Scientist: A tryptophan stands out among the helices and loops of this site on a bacterial RNA methyltransferase.

The target sequence is: MRPEASAGLLYVALIHFPVYDKNRKVVRTSLTPIDLHDIARACRTYGVRAFYVVTPLASQRELAQTICDHWTEGYGARYNPNRKEALALVRIAADLEETFRSIQAESGFLPVTVATGARITDWDLDCPGLRRLLHQPEGKPILILFGTGWGLLAETIQSADYRLAPIQGTGRYNHLSVRSAVSIFLDRIQGTRPQDPPDPPDKPLSRRSGPSTPESSR

The starting minibinder, 66 residues long, is: QSDEEYAKNPPEYSDEELSKMTKEQKAKYMLDYIGNPFSYDEMYQKFLKIFDEEEKENKEYSEENQ

Folding the sequences together gives this model.
């Protein structure tokens, strides 16, 4: 009884290699605690099933595990149960292949991959489309790929099933931190609108303001 | 008074700031970051070993990609 369990399953991966530096050299970046915590909290807030920290460096995987163990099982779990809840979503993987297999093992399906990047110009999916894809009946789990440093390699982006339209600001400045980009995208695909219209008028509603209450243009 | 309490919280460093630290600075930062573990000495040595391994991994990568 798991075909419906895969629908609406959302995953996030933060990739530390391969990524670009500012000179487009392929590098391996280090995990930071602020990325780990902020992204985990955003993922918990928006119903992400698991957050994958992806790095080929054994030292960095041990670092991630040590931090997570402290907050989920160790002394820190008693001081901050909200952080424990967020970091319980973290999974640690050496590469994307391991990430895909981990998602397949728990969901029954290889994920549909969605690449991100501030400089993607040939995008083929936007956030409204991703919302629809995520909630398709019999849909596969969705994995959104985020790059540290100066972003995912071009070949990683081209190998993904989709390329997500970049976040667009008011001008030319386009240098969001990765944790900010995650939060913005998650809100766009999983967030609710702050003011929904009233219920549909399929039955009479007697609830009205008084007759002399003018609508004060608000 | 509450402002003074907030001023005692340890700072969070960006990934760029952390990348400029020595392994000893990173290990101390991580110990301060996680707060009050049962054994400061054991946790410090664990973080120091992790960052020592990171330095070795980074040196190997840099030499392979010169």
């Amino acid at each position: 009884m798991r075909p419906e369990a895969s629908a609406g399953l959302l995953y996030v991966a933060l990739i530390h290699f391969p990524v670009y530096d500012k000179n487009r050299k392929v590098v391996r970046t280090s995990l930071t605690p602020i990325d780990l915590h902020d992204i985990a909290r955003a993922c918990r807030t928006y119903g992400v099933r698991a957050f994958y920290v992806v790095t080929p460096l054994a030292s960095q995987r041990e670092l991630a595990q040590t931090i997570c163990d402290h907050w989920t099982e160790g002394y820190g779990a008693r001081y901050n149960p909200n952080r424990k809840e967020a970091l319980a979503l973290v999974r640690i993987a050496a590469d994307l292949e391991e990430t895909f297999r981990s998602i397949q093992a728990e969901s029954g399906f290889l994920p549909v991959t969605v690449a991100t990047g501030a400089r993607i110009t040939d995008w083929d999916l936007d956030c409204p489309g991703l919302r629809r894809l995520l909630h398709q009946p019999e849909g596969k789990p969705i994995l959104i790929l985020f790059g540290t440093g100066w972003g995912l390699l071009a070949e990683t982006i081209q190998s993904a099933d989709y390329r997500l339209a970049p976040i667009q600001g008011t001008g030319r400045y386009n240098h969001l931190s990765v944790r900010s980009a995650v939060s913005i995208f998650l809100d766009r695909i999983q967030g609710t609108r702050p003011q929904d219209p009233p219920d549909p008028p399929d039955k009479p509603l007697s609830r009205r303001s008084g007759p002399s209450t003018p609508e004060s243009s608000r | 008074q509450s402002d003074e309490e907030y001023a005692k919280n340890p700072p969070e460093y960006s990934d760029e700031e952390l990348s400029k630290m020595t392994k000893e600075q990173k290990a101390k930062y991580m110990l301060d970051y996680i707060g009050n573990p049962f054994s400061y000495d054991e946790m410090y040595q664990k973080f120091l070993k992790i960052f020592d391994e990171e330095e070795k991994e980074n040196k190997e990568y840099s030499e392979e990609n010169q």

How do they meet?

Colleague: Mainly through the binder's third helix, which lies against target Pro33 and His37, and its fourth, which runs past target Ser59, Leu63 and Thr66. All structures and binding outcomes here are computed, not measured. Each variant is made from and compared with the best design so far, called the reference.

Scientist: What does F47I do in the fourth helix?

Colleague: It is predicted to weaken binding. Binder Phe47 rests against target Leu63 and Thr66, and the smaller, branched isoleucine may fill that space poorly. The variant cannot be placed reliably on the target, so its contacts are unknown.

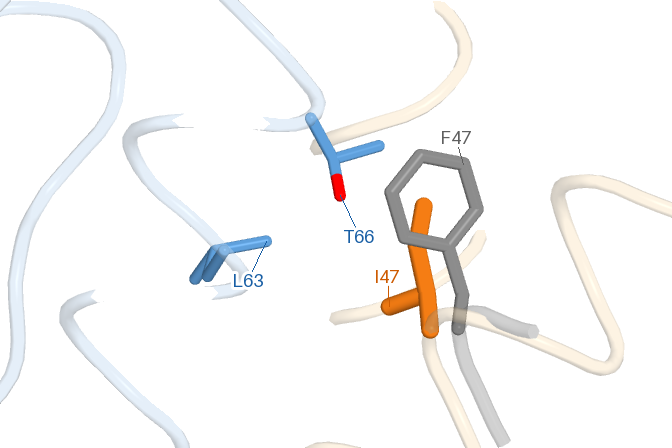
F47I beside target Leu63 and Thr66, with the old side chain gray, the new one orange and target residues blue. In every panel, a dashed line is a polar contact in that particular model; the text follows the consensus of the predictions, so the two can differ.

Scientist: And F38L in a loop, with E57D in the fourth helix?

Colleague: Computed binding goes down, leaving no dependable model of the complex. In the reference, binder Phe38 touches target Tyr75, while binder Glu57 hydrogen-bonds to target Ser59 and the backbone of Ala58 and Ser59. Aspartate keeps the charge but may lack the reach, though either mutation could be responsible.

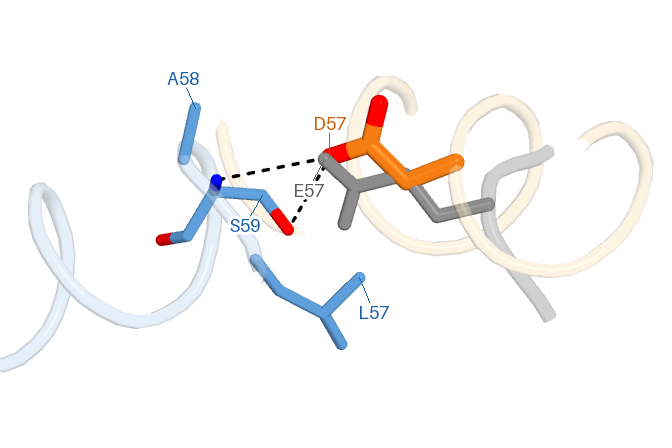
E57D beside target Leu57, Ala58 and Ser59.

Scientist: What about Y33F and I34E in the third helix?

Colleague: The pair is predicted to strengthen binding and becomes the reference. Without its hydroxyl, binder residue 33 loses a hydrogen bond to target His37, but its ring still meets target Pro33 and His37 and adds target Ile34. Binder residue 34 trades contact with target His70 for hydrogen bonds to His37 and Trp71 and packing against Ile67. A carboxylate plausibly suits those ring NH donors, although neither mutation is tested alone. Binder Met30 also shifts from target Leu63 to Ile67.

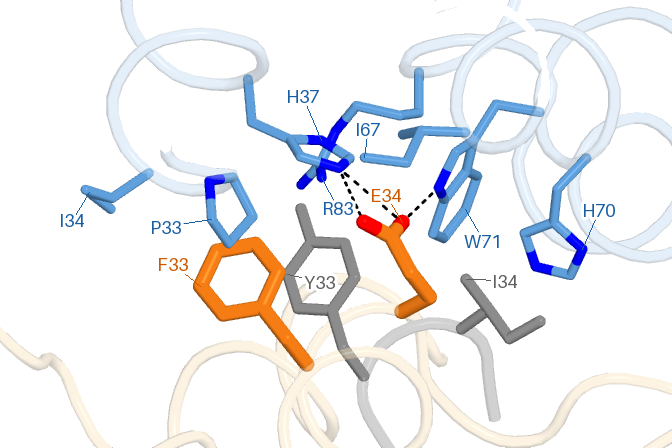
Y33F and I34E among target Pro33, Ile34, His37, Ile67, His70 and Trp71.

Scientist: How does D3E fare in the first helix?

Colleague: Computed binding goes down. Binder Asp3 only grazes target Arg41, and glutamate finds no lasting partner. Elsewhere, binder Met30 returns from target Ile67 to Leu63, and binder Glu34 gains packing against target Trp71 but loses its hydrogen bond to His37. That indirect loss may contribute.

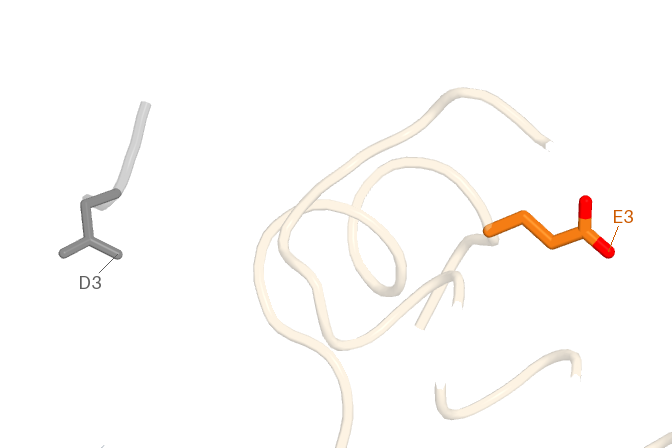
D3E, with the old binder overlaid on the new pose and no target residue close enough to draw.

Scientist: Suppose M30E in the third helix comes with E57M?

Colleague: That is predicted to weaken binding greatly, and the variant's placement is uncertain. Binder Met30 lies against target Pro33 and Ile67, nonpolar surroundings that probably disfavor a charge. Methionine at binder position 57 also cannot reproduce glutamate's side-chain hydrogen bonds. The two effects cannot be separated.

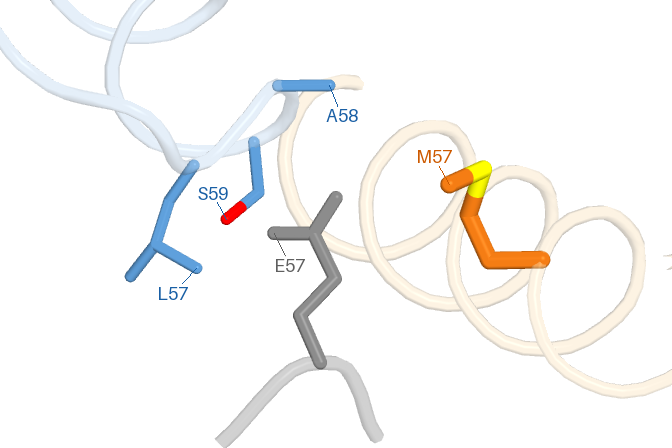
E57M overlaid on the earlier design's pose, near target Leu57, Ala58 and Ser59.

Scientist: And F33M alone?

Colleague: Computed binding goes down sharply, with no trustworthy bound structure. Binder Phe33 fits against target Pro33, Ile34 and His37, and a flexible chain probably cannot replace its flat, rigid surface.

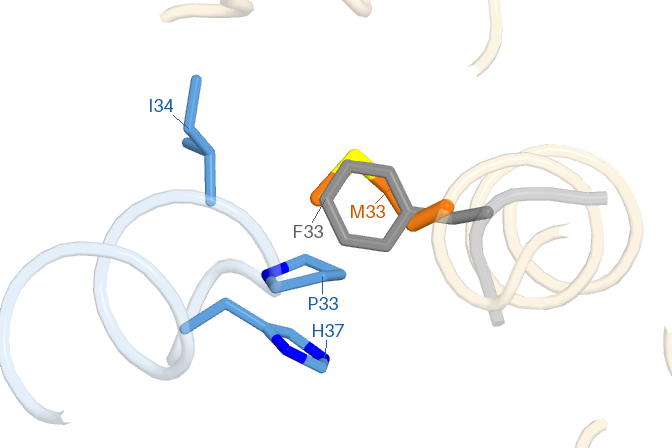
F33M beside target Pro33, Ile34 and His37.

Scientist: What happens with D3Q?

Colleague: Computed binding is essentially unchanged, so the reference keeps Asp3. Where aspartate brushes target Arg41, glutamine hydrogen-bonds to target Tyr75 and lies against Tyr75 and Tyr79. Binder Asn36 also meets target His70. These added contacts bring no evident benefit.

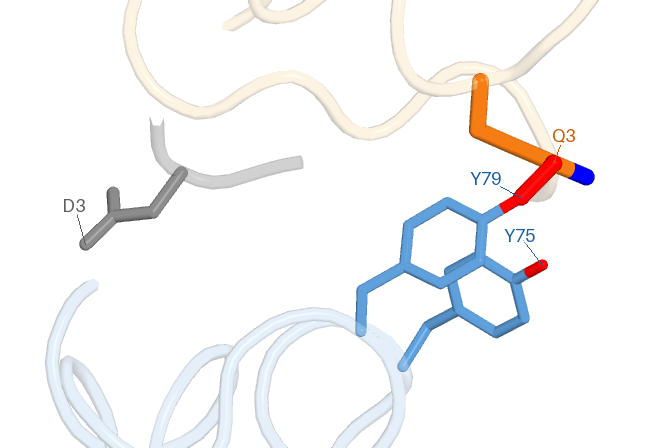
D3Q near target Tyr75 and Tyr79, with the old binder overlaid on the new pose.

Scientist: How about F33R?

Colleague: It is predicted to weaken binding severely. Arginine's contacts cannot be assigned, but it replaces the ring against target Pro33, Ile34 and His37 with a flexible, charged chain. Together with F33M, this suggests that the patch prefers an aromatic ring.

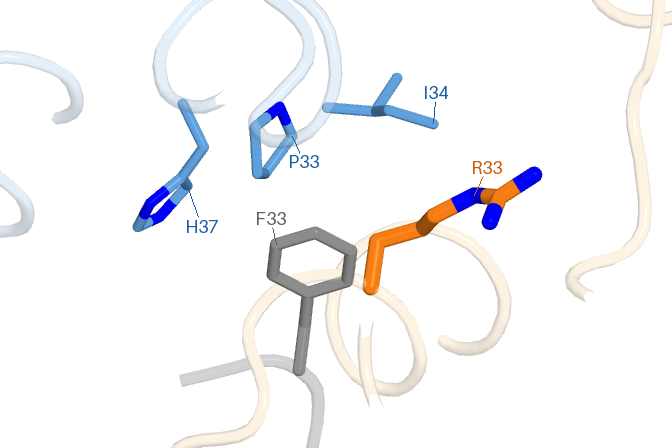
F33R beside target Pro33, Ile34 and His37.

Scientist: What of L18V in the second helix, paired with E57I?

Colleague: Computed binding goes down steeply, and no reliable arrangement emerges. Binder Leu18 touches target Thr32, which the shorter valine may not reach. Isoleucine has no polar side-chain atoms to bond with target Ala58 and Ser59. Either loss could matter.

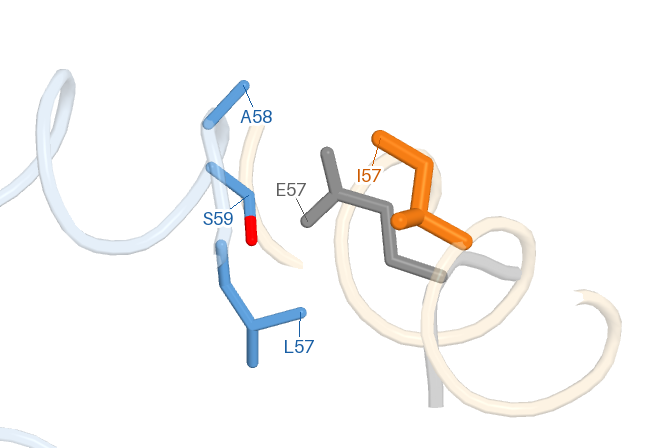
E57I overlaid on the earlier design's pose, near target Leu57, Ala58 and Ser59.

Scientist: And Y61W, late in the fourth helix?

Colleague: Computed binding goes up, and this variant becomes the reference. Binder Tyr61 leans on target Arg28, whereas tryptophan also reaches target Phe17, Pro56 and Leu57. The larger ring probably helps by covering more nonpolar surface.

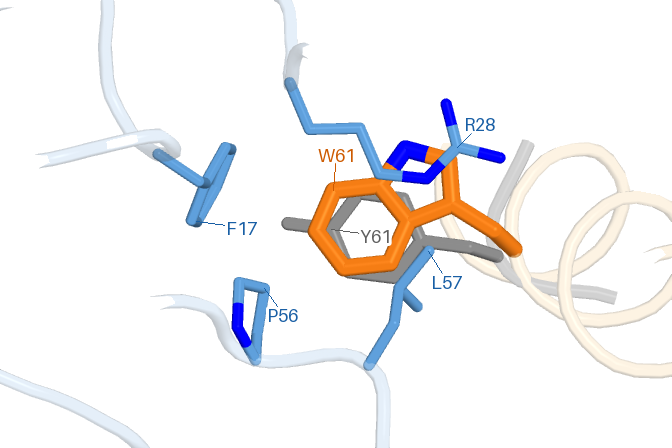
Y61W among target Phe17, Arg28, Pro56 and Leu57.

Scientist: What follows from D15A in the second helix and N36I in a loop?

Colleague: Together they are predicted to strengthen binding greatly, and both carry forward. Binder Asp15 touches target Thr29 and hydrogen-bonds to Ser30, while alanine only skims target Ser30 and Thr32. Binder residue 36 exchanges a glancing contact with target Tyr75 for packing against His70.

Elsewhere, binder Tyr6 meets target Trp71, binder Glu34 settles against target His37, and binder Glu54 gains a hydrogen bond to target Ser30. Binder Met43 and Glu57 lose packing against target His70 and Ala58, respectively, and binder Asn58 loses a hydrogen bond to target Arg28. Less buried charge and more nonpolar contact could both help, but neither mutation can take the credit alone.

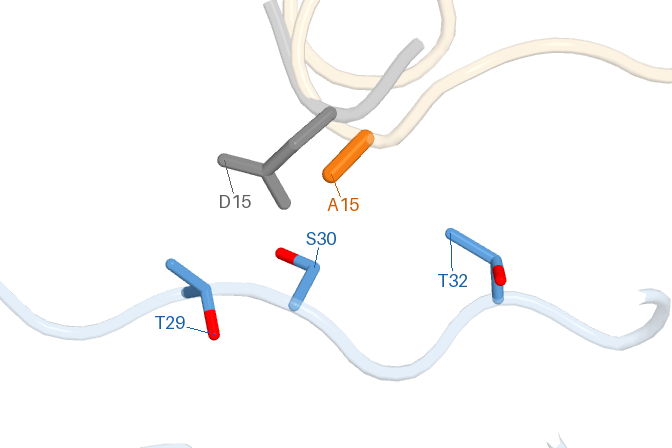
D15A beside target Thr29, Ser30 and Thr32.

Scientist: What does D52E do in the fourth helix?

Colleague: Computed binding stays about level, and Asp52 remains. Neither side chain holds a contact with the target, and the charge is the same.

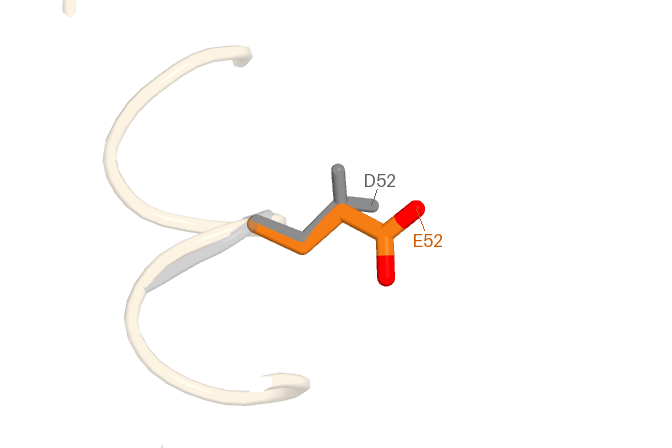
D52E, with no target residue close enough to draw.

Scientist: And M30G with Q66D at the binder's tail?

Colleague: They are predicted to weaken binding greatly, leaving the complex poorly defined. Binder Met30 now touches target Pro33, Leu63 and Ile67, whereas binder Gln66 has no stable partner. Glycine removes that side chain and can destabilize a helix, making it the likelier cause, though this is unproven.

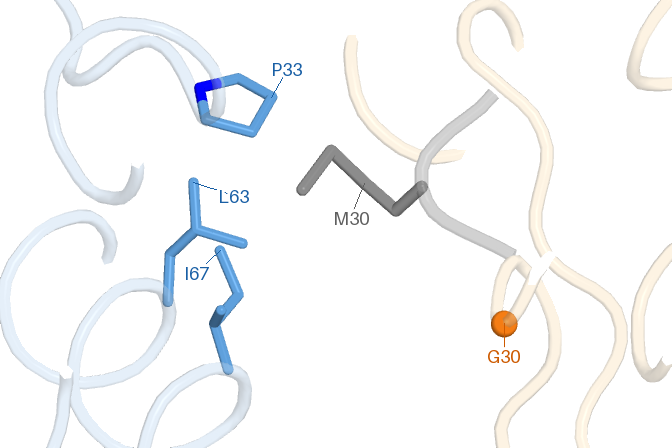
M30G overlaid on the earlier design's pose, near target Pro33, Leu63 and Ile67.

Scientist: How does D32A fare in the third helix?

Colleague: Computed binding goes up, giving a new reference. Neither residue engages the target steadily, and binder Tyr6 and Met30 lose touch with target Trp71 and Ile67, respectively, so contacts do not explain the gain. Alanine's preference for helices is one possibility.

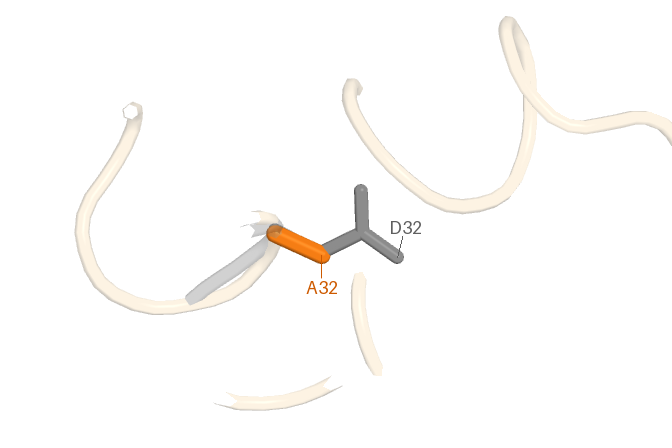
D32A, with no target residue close enough to draw.

Scientist: What about Y29M in the third helix, with E57W?

Colleague: Computed binding goes down sharply, and the new contacts are unresolved. The mutations remove binder Tyr29's ring from target Pro33 and binder Glu57's carboxylate from target Ala58 and Ser59. Either or both may account for the drop.

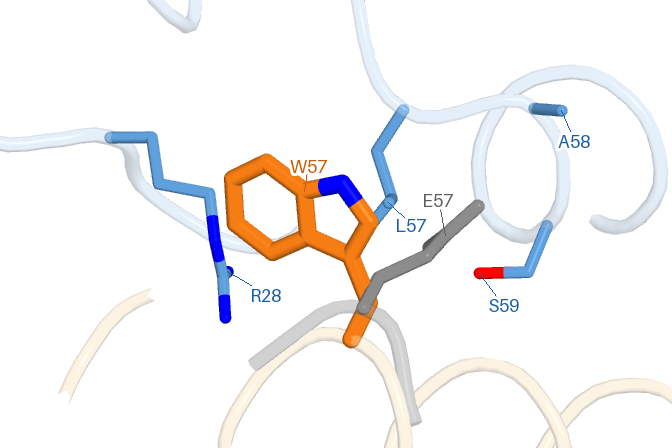
E57W beside target Arg28, Leu57, Ala58 and Ser59.

Scientist: Which design is best overall?

Colleague: The one carrying D15A, D32A, Y33F, I34E, N36I and Y61W. It is predicted to bind far more strongly than the start, with a confidently modelled interface.

Its sequence is: QSDEEYAKNPPEYSAEELSKMTKEQKAKYMLAFEGIPFSYDEMYQKFLKIFDEEEKENKEWSEENQ

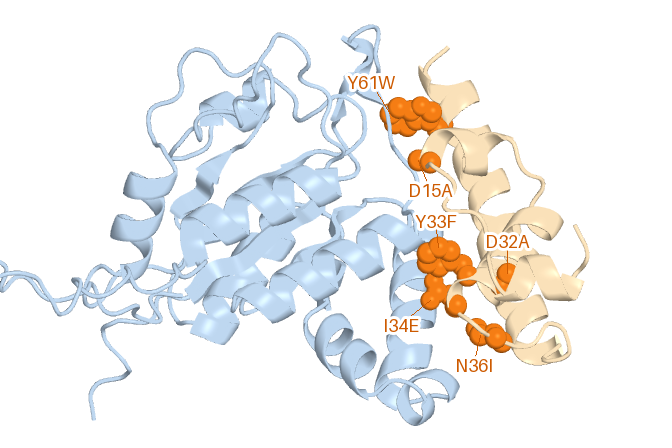
The whole final complex, with the target pale blue, the binder pale orange and side chains that differ from the start as orange spheres.

Scientist: What does this target want from a binder?

Colleague: The predictions favor a nonpolar core with precise polar contacts around it. Binder Tyr29, Met30 and an aromatic residue 33 cover target Pro33, while binder Phe47, Ile50 and Phe51 gather around target Leu63. A large ring at binder position 61 suits target Phe17 and Arg28. Binder glutamates supply hydrogen bonds: Glu34 to target His37 and Trp71, Glu54 to target Ser30 and Gln60, and Glu57 to target Ala58 and Ser59. Binder Ala32 is also favored, as are Ala15 and Ile36 together.

The predictions argue against losing the binder's rings at 33 or 47, or lengthening its Asp3 to glutamate. They also favor keeping binder Met30 and Glu57, although every replacement of those residues comes with a second mutation.